# Designing a minibinder for a Desulfobacter DUF2442 domain-containing protein

The target is a DUF2442 domain-containing protein from Desulfobacter.

Target sequence: MCANAITAKNRTSFVEPPITPCMPWRIQQLKVLPDYRLFVRFLDGVEGYVNMKQFLFSDRAGIFAKLRDLETFSRATLVYGAVTWPEELDLAPDAMYEQIKASGQWNLDG

Starting binder sequence: QPLIISPTRGYLYYEEEGEAGLKAFLKAFDKYKDEFSREDRLRAMAFMELIPEIKSEEDLEKAKKKVMSMSEEELEEAERKLRERLAQ

Computed backbone of the complex, before any changes:
Amino acid sequence: MCANAITAKNRTSFVEPPITPCMPWRIQQLKVLPDYRLFVRFLDGVEGYVNMKQFLFSDRAGIFAKLRDLETFSRATLVYGAVTWPEELDLAPDAMYEQIKASGQWNLDG
Amino acid sequence: QPLIISPTRGYLYYEEEGEAGLKAFLKAFDKYKDEFSREDRLRAMAFMELIPEIKSEEDLEKAKKKVMSMSEEELEEAERKLRERLAQ
Repeated sequence: MCANAITAKNRTSFVEPPITPCMPWRIQQLKVLPDYRLFVRFLDGVEGYVNMKQFLFSDRAGIFAKLRDLETFSRATLVYGAVTWPEELDLAPDAMYEQIKASGQWNLDG
Repeated sequence: QPLIISPTRGYLYYEEEGEAGLKAFLKAFDKYKDEFSREDRLRAMAFMELIPEIKSEEDLEKAKKKVMSMSEEELEEAERKLRERLAQ
């Protein structure tokens, strides 16, 4: 179920409502931690950790291998509520949400 | 299974910026499309075509289920429609 939308009816030219996210897995807060880890908190208050070291140094890292460089890893930001690195490299926020909701963490492995 | 460029990210782009957001997402998706099988790519494209109709978590799950049931011909047509729409 989406968050409830509030409609204002008394405006004269147009309505510019705030963005009302429909999905709980939009990330509100991101913090880059040592050792290829992230802390995330979602809009609904679910929070936890993403552990990427095992995945990044595995044979399956693929295009994520550039994140082995800690300077590059530390450039993680939020774009439209999802974790994103330069060149539009990102993590699926819905998969992240389900793992963190279930166990407090998402351990990516190779 | 793919960690990047999930079609649900396309929904977030659309929620923020509408069609312009989805167009930007398609550009990013195309950069990395070779990281996916042909089938996964076509289903992602078909999902993106449905994004403007998604108004709830229930709609999202229905869209995911729908694209899993589509034939290859339906998926290819959905990709063509999406690309024509967003090229405009």

All structures and effects described here are computed predictions, and real binding may differ.

## Trial 1

Q: The binder's loop residue Ile4 rests against the target's Ile63 and Phe64. What does Ile4Tyr do?

A: Predicted binding stays about the same, so the starting design remains the template, the best design so far. Tyrosine also reaches the target's Leu89, but binder Ser6 loses contact with target Ala92.

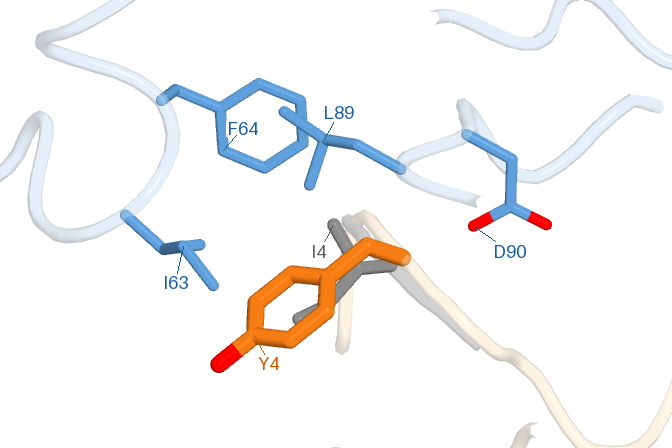
Ile4Tyr near Ile63, Phe64 and Leu89, with the old side chain gray, the new one orange and target residues blue. The close-ups each come from a single predicted structure, whose polar contacts are dashed; only those that persist from model to model count as bonds in the text.

## Trial 2

Q: Next along the loop, Ile5 hydrogen-bonds through its backbone to the target's Asp90. How does Ile5Leu fare?

A: It is predicted to improve binding greatly and joins the template. Leucine keeps the bond and leans against Asp90, while binder Lys31 gains a salt bridge to target Glu88. Moving the branch away from the backbone may help the loop settle.

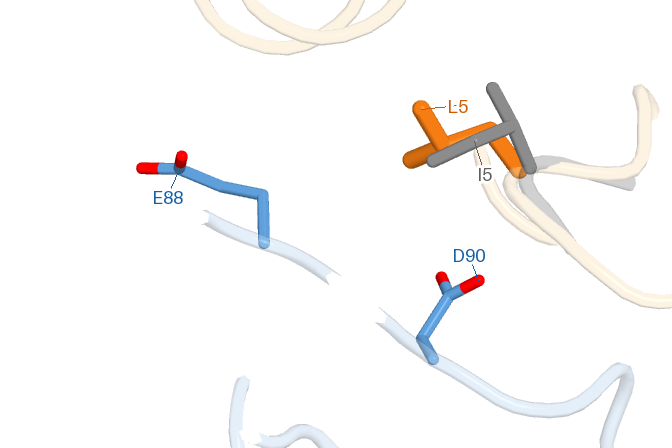
Ile5Leu beside the target's Glu88 and Asp90.

## Trial 3

Q: Glu57, in the binder's fourth helix, touches the target's Met23 and Pro24. What comes of Glu57Ile?

A: Little changes in predicted binding, and Glu57 stays. Isoleucine touches only Met23, suggesting that the charge is dispensable but extra hydrophobicity adds little.

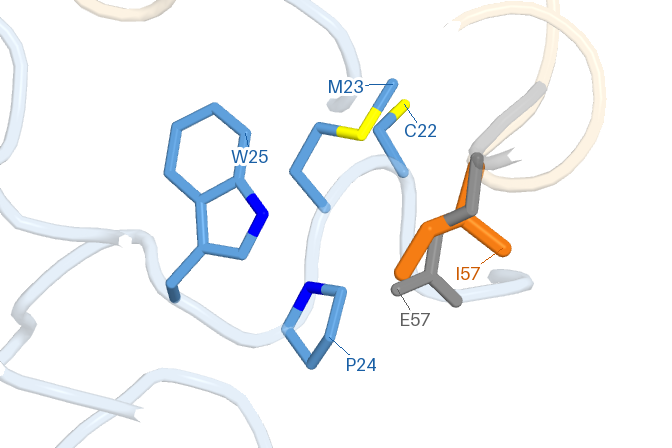
Glu57Ile near the target's Met23 and Pro24.

## Trial 4

Q: In the binder's first helix, Leu12 lies against the target's Trp25. What happens with Leu12Val?

A: The mutation is predicted to impair binding and is dropped. Valine touches the target's Trp25, Arg26 and Tyr80, but binder Arg9 loses its hydrogen bond to target Thr84. A side chain branched at its first carbon may sit poorly in this helix.

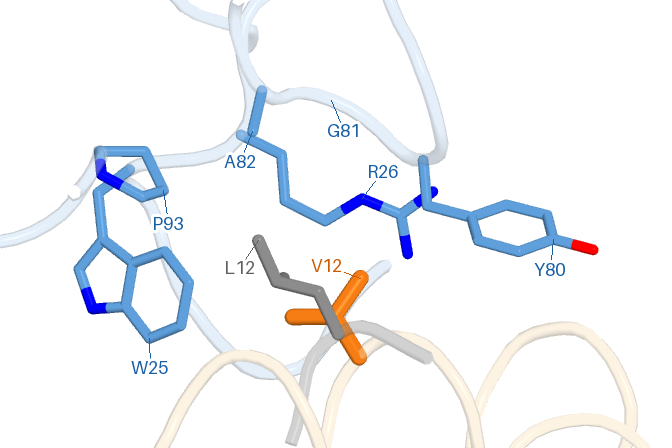
Leu12Val among the target's Trp25, Arg26 and Tyr80.

## Trial 5

Q: The binder's loop residue Ser56 only grazes the target's Cys2 and Met23. What is the effect of Ser56Tyr?

A: Predicted binding is impaired, so serine stays. Tyrosine meets the target's Pro21, which does not explain the decline.

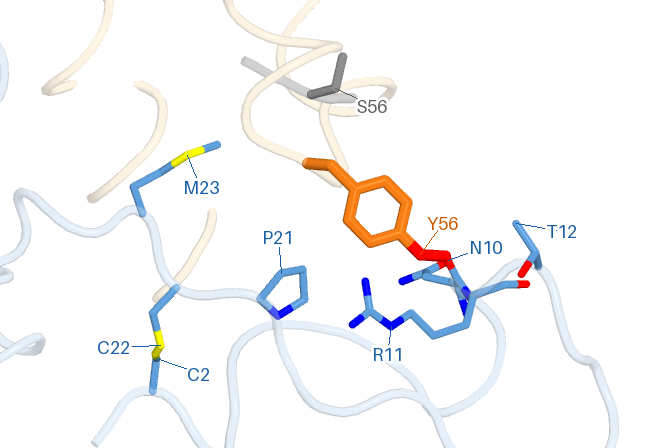
Ser56Tyr near the target's Cys2, Pro21 and Met23.

## Trial 6

Q: Glu15, in the first helix, touches the target's Pro21, hydrogen-bonds to the Cys22 backbone and forms a salt bridge with Arg26. How does Glu15Thr compare?

A: It is predicted to impair binding severely and is discarded. Threonine touches the target's Ile19 and hydrogen-bonds to Arg26, but probably cannot replace glutamate's reach and negative charge.

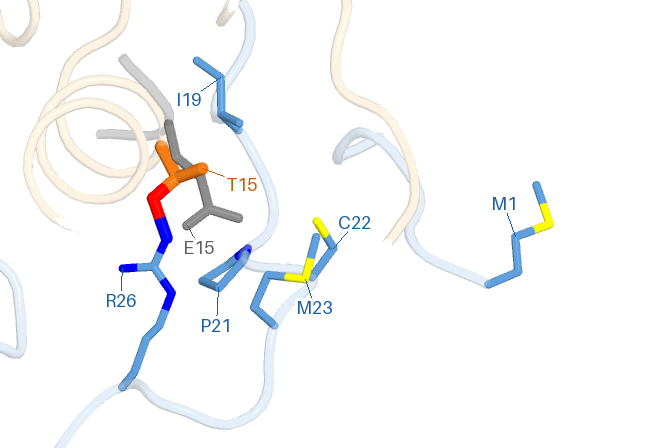
Glu15Thr with the target's Ile19, Pro21, Cys22 and Arg26.

## Trial 7

Q: Lys31, in the second helix, forms salt bridges with the target's Glu87 and Glu88 and hydrogen-bonds to the Glu87 backbone. What does Lys31Arg change?

A: Binding is predicted to be much the same, and the template keeps lysine. Arginine pairs only with Glu88, so a positive charge near this acidic patch may be enough.

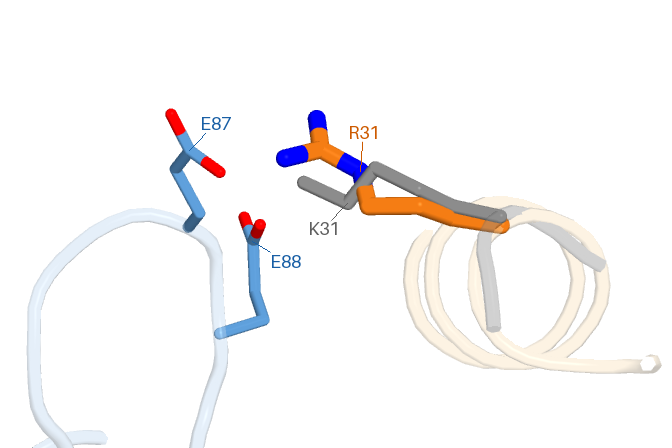
Lys31Arg facing the target's Glu87 and Glu88.

## Trial 8

Q: Binder Leu12 still sits against the target's Trp25. What about Leu12Ile?

A: This mutation is predicted to impair binding, and leucine remains. Isoleucine reaches the same target residues as valine, while binder Lys64 loses its salt bridge to target Asp94. Since isoleucine matches leucine in size, the early branching it shares with valine is the likelier problem.

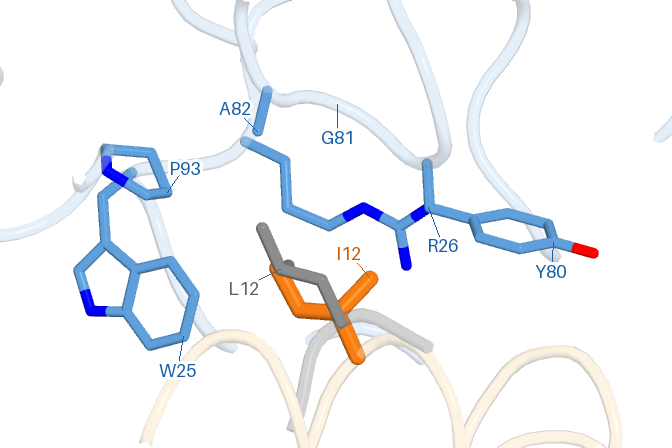
Leu12Ile among the target's Trp25, Arg26 and Tyr80.

## Trial 9

Q: Tyr32, in the second helix, contacts the target's Ile63, Glu87 and Glu88 and hydrogen-bonds to the Glu87 backbone. What follows from Tyr32Phe?

A: Removing the hydroxyl is predicted to impair binding, so tyrosine stays. The ring still meets Ile63 and Glu88 but loses Glu87, suggesting that the hydrogen bond is a useful anchor.

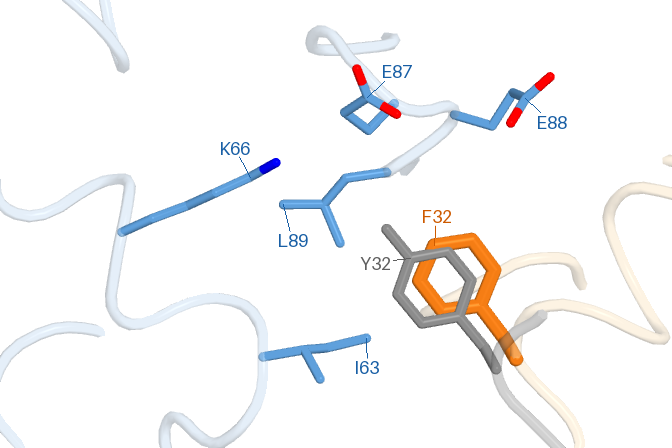
Tyr32Phe beside the target's Ile63, Glu87 and Glu88.

## Trial 10

Q: The binder's loop residue Ser6 makes only faint contact with the target's Ala92 and Asp94. How does Ser6Asp turn out?

A: It is predicted to impair binding sharply and is set aside. Aspartate touches Ala92 but brings a negative charge close to Asp94. Repulsion is the likely cause, and binder Thr8 also loses its packing against Asp94.

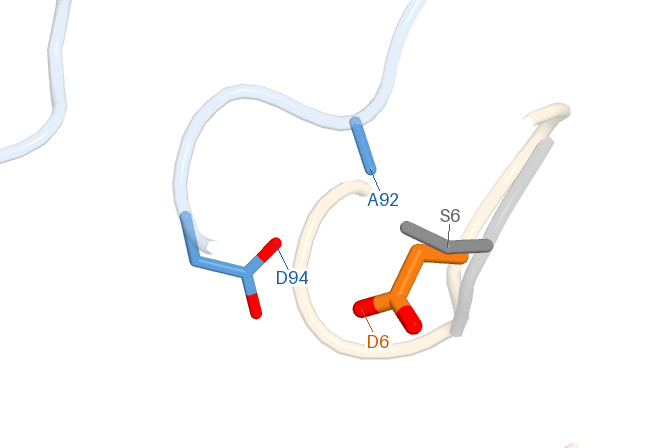
Ser6Asp near the target's Ala92 and Asp94.

## Trial 11

Q: Tyr13, in the first helix, rests against the target's Tyr80. What does Tyr13Ile do?

A: Predicted binding is greatly impaired, and the template is unchanged. Isoleucine still touches Tyr80, but its short, branched side chain is probably a poor substitute for a broad aromatic ring.

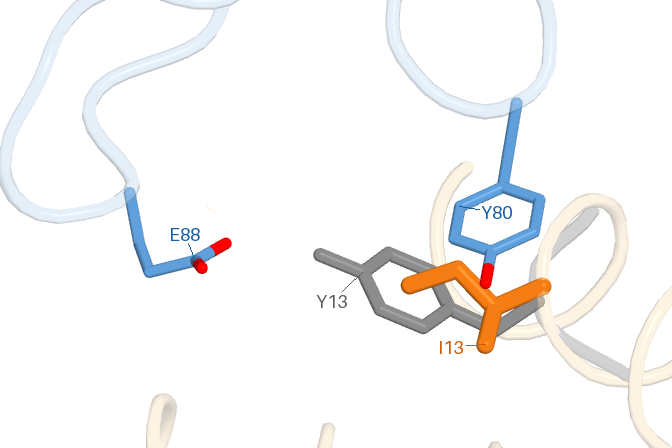
Tyr13Ile with the target's Tyr80 and Glu88.

## Trial 12

Q: With Leu5 beside it, binder Ile4 now contacts the target's Ile63, Phe64 and Leu89. What happens with Ile4Phe?

A: The mutation is predicted to improve binding and enters the template. Phenylalanine keeps those contacts and extends to the target's Asp90, probably filling the hydrophobic patch more fully. Tyrosine's lack of benefit could reflect its hydroxyl or the earlier template, which lacked Leu5.

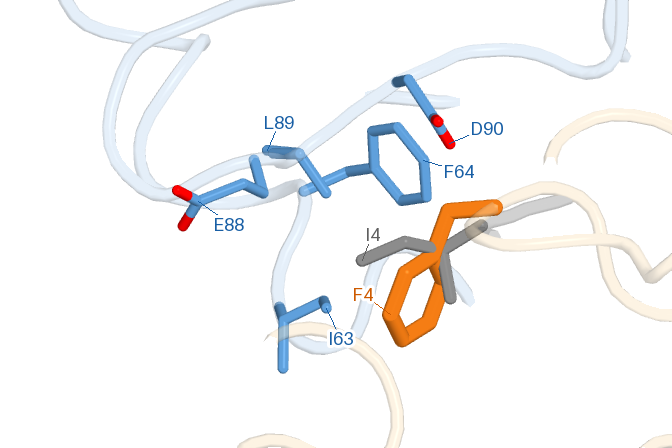
Ile4Phe against the target's Ile63, Phe64, Leu89 and Asp90.

## Trial 13

Q: Binder Phe4 spans the target's Ile63, Phe64, Leu89 and Asp90. How does Phe4Val compare?

A: Valine is predicted to impair binding, so Phe4 stays. Contact with Phe64 and Asp90 disappears, suggesting that valine is too small to cover the patch.

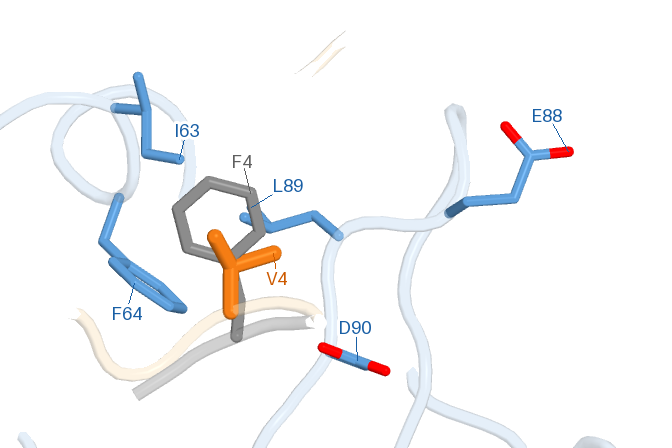
Phe4Val near the target's Ile63, Phe64, Leu89 and Asp90.

## Trial 14

Q: In this template too, binder Leu12 touches the target's Trp25. What comes of Leu12Gln?

A: Binding is predicted to improve, and Gln12 is carried forward. Glutamine stays against Trp25 and hydrogen-bonds to the backbone of target Tyr80, while binder Glu17 gains a hydrogen bond to Tyr80. Glutamine avoids the early branching of valine and isoleucine, and its polar tip probably gives it the edge over leucine.

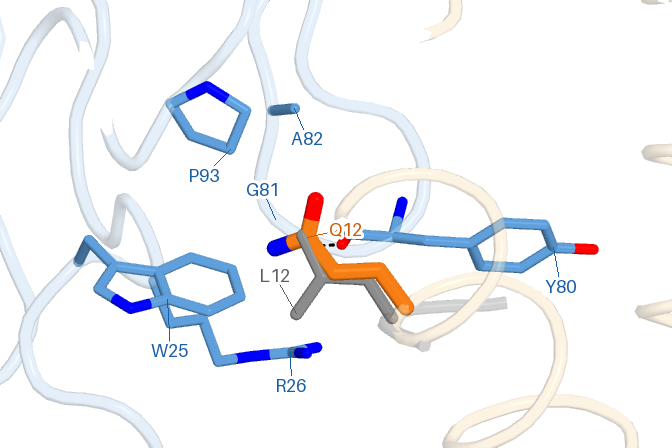
Leu12Gln with the target's Trp25 and Tyr80.

## Trial 15

Q: Thr8, in the first helix, touches the target's Trp25 and Asp94 and hydrogen-bonds to the latter. What is the effect of Thr8Phe?

A: It is predicted to impair binding heavily and is not kept. The ring touches both residues but cannot make the hydrogen bond, and binder Lys64 loses its salt bridge to Asp94. A bulky nonpolar group probably deprives that carboxylate of polar partners.

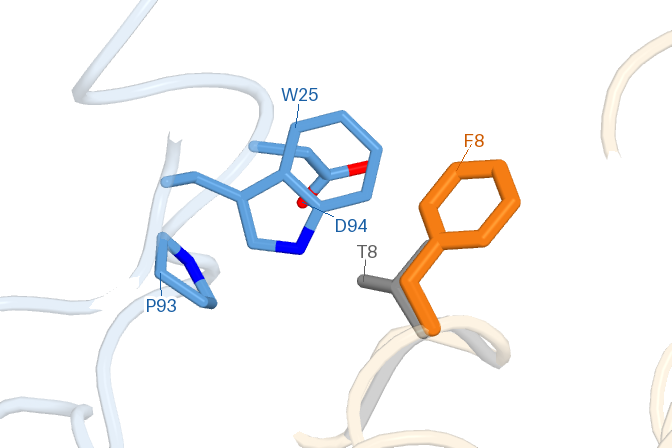
Thr8Phe near the target's Trp25 and Asp94.

## Trial 16

Q: Binder Leu5 holds the target's Asp90 through a backbone hydrogen bond. How does Leu5Tyr fare?

A: Predicted binding is strongly impaired, so Leu5 remains. Tyrosine keeps that bond, touches the target's Glu88 and Asp90, and hydrogen-bonds to the Glu88 backbone. These added contacts do not explain the loss, though the ring may be too bulky here.

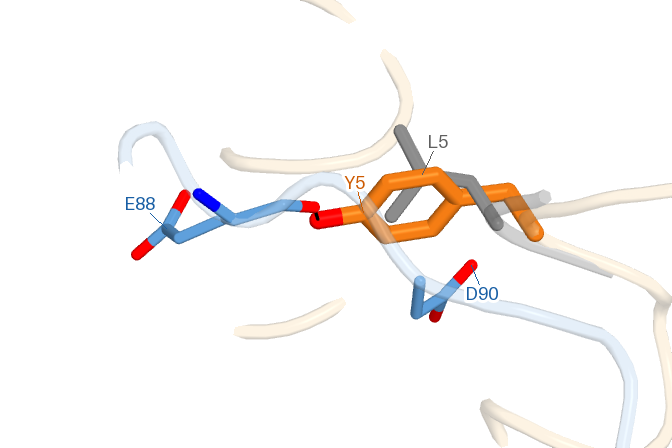
Leu5Tyr beside the target's Glu88 and Asp90.

## Trial 17

Q: Arg9, in the first helix, contacts the target's Ala82 and Pro93, forms a salt bridge with Asp90, and hydrogen-bonds to Thr84 and the Val79 backbone. What does Arg9Lys do?

A: The mutation is predicted to impair binding greatly, and arginine stays. Lysine keeps Ala82, Thr84 and Asp90 but loses Val79 and Pro93. Charge alone seems insufficient, probably because arginine's broad guanidinium group can bridge more partners.

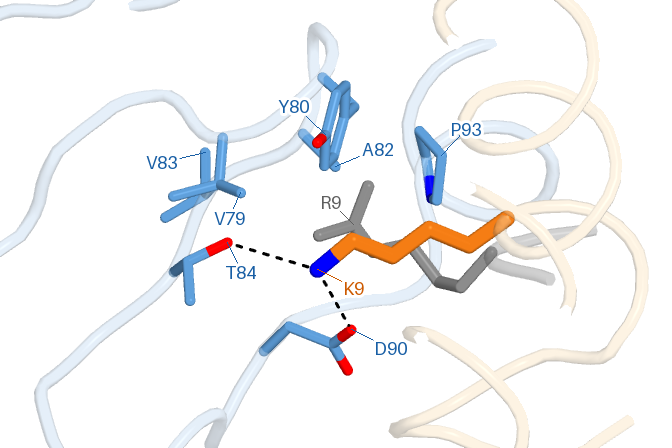
Arg9Lys among the target's Val79, Thr84, Asp90 and Pro93.

## The final design and what the target wants

The best design carries Ile4Phe, Ile5Leu and Leu12Gln. It is predicted to bind far better than the starting design, and its interface is modelled with confidence.

Final binder sequence: QPLFLSPTRGYQYYEEEGEAGLKAFLKAFDKYKDEFSREDRLRAMAFMELIPEIKSEEDLEKAKKKVMSMSEEELEEAERKLRERLAQ

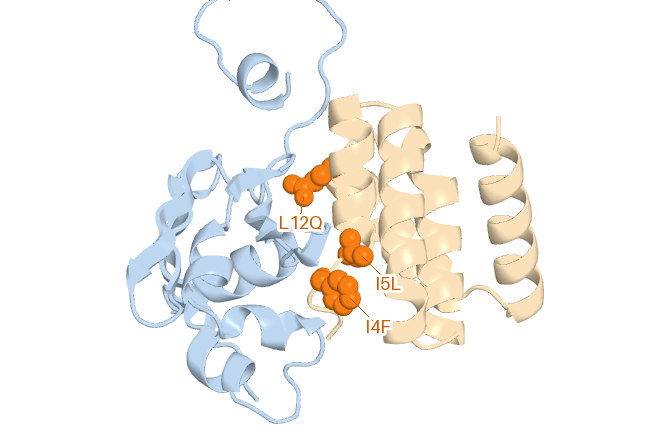
The final complex, with the target pale blue, the binder pale orange and the side chains that differ from the start as orange spheres.

In the binder's opening loop, the predictions favor phenylalanine at position 4, covering the target's Ile63, Phe64 and Leu89. They favor leucine at 5, whose backbone bonds to target Asp90.

Along the first helix, they favor a small hydrogen-bonding residue at 8 for the target's Asp94, and arginine at 9 for its Val79, Thr84 and Asp90. Position 12 does best with glutamine linking the target's Trp25 and Tyr80, position 13 with an aromatic ring against Tyr80, and position 15 with glutamate opposite Arg26. In the second helix, the target's Glu87 and Glu88 suit a positive charge at 31 and tyrosine at 32. Binder position 57 appears more tolerant.

The predictions argue against a negative charge at binder position 6, early branching at 12 and a small side chain at 4. They also disfavor the aromatic rings tried at 5, 8 and 56, even where these add contacts.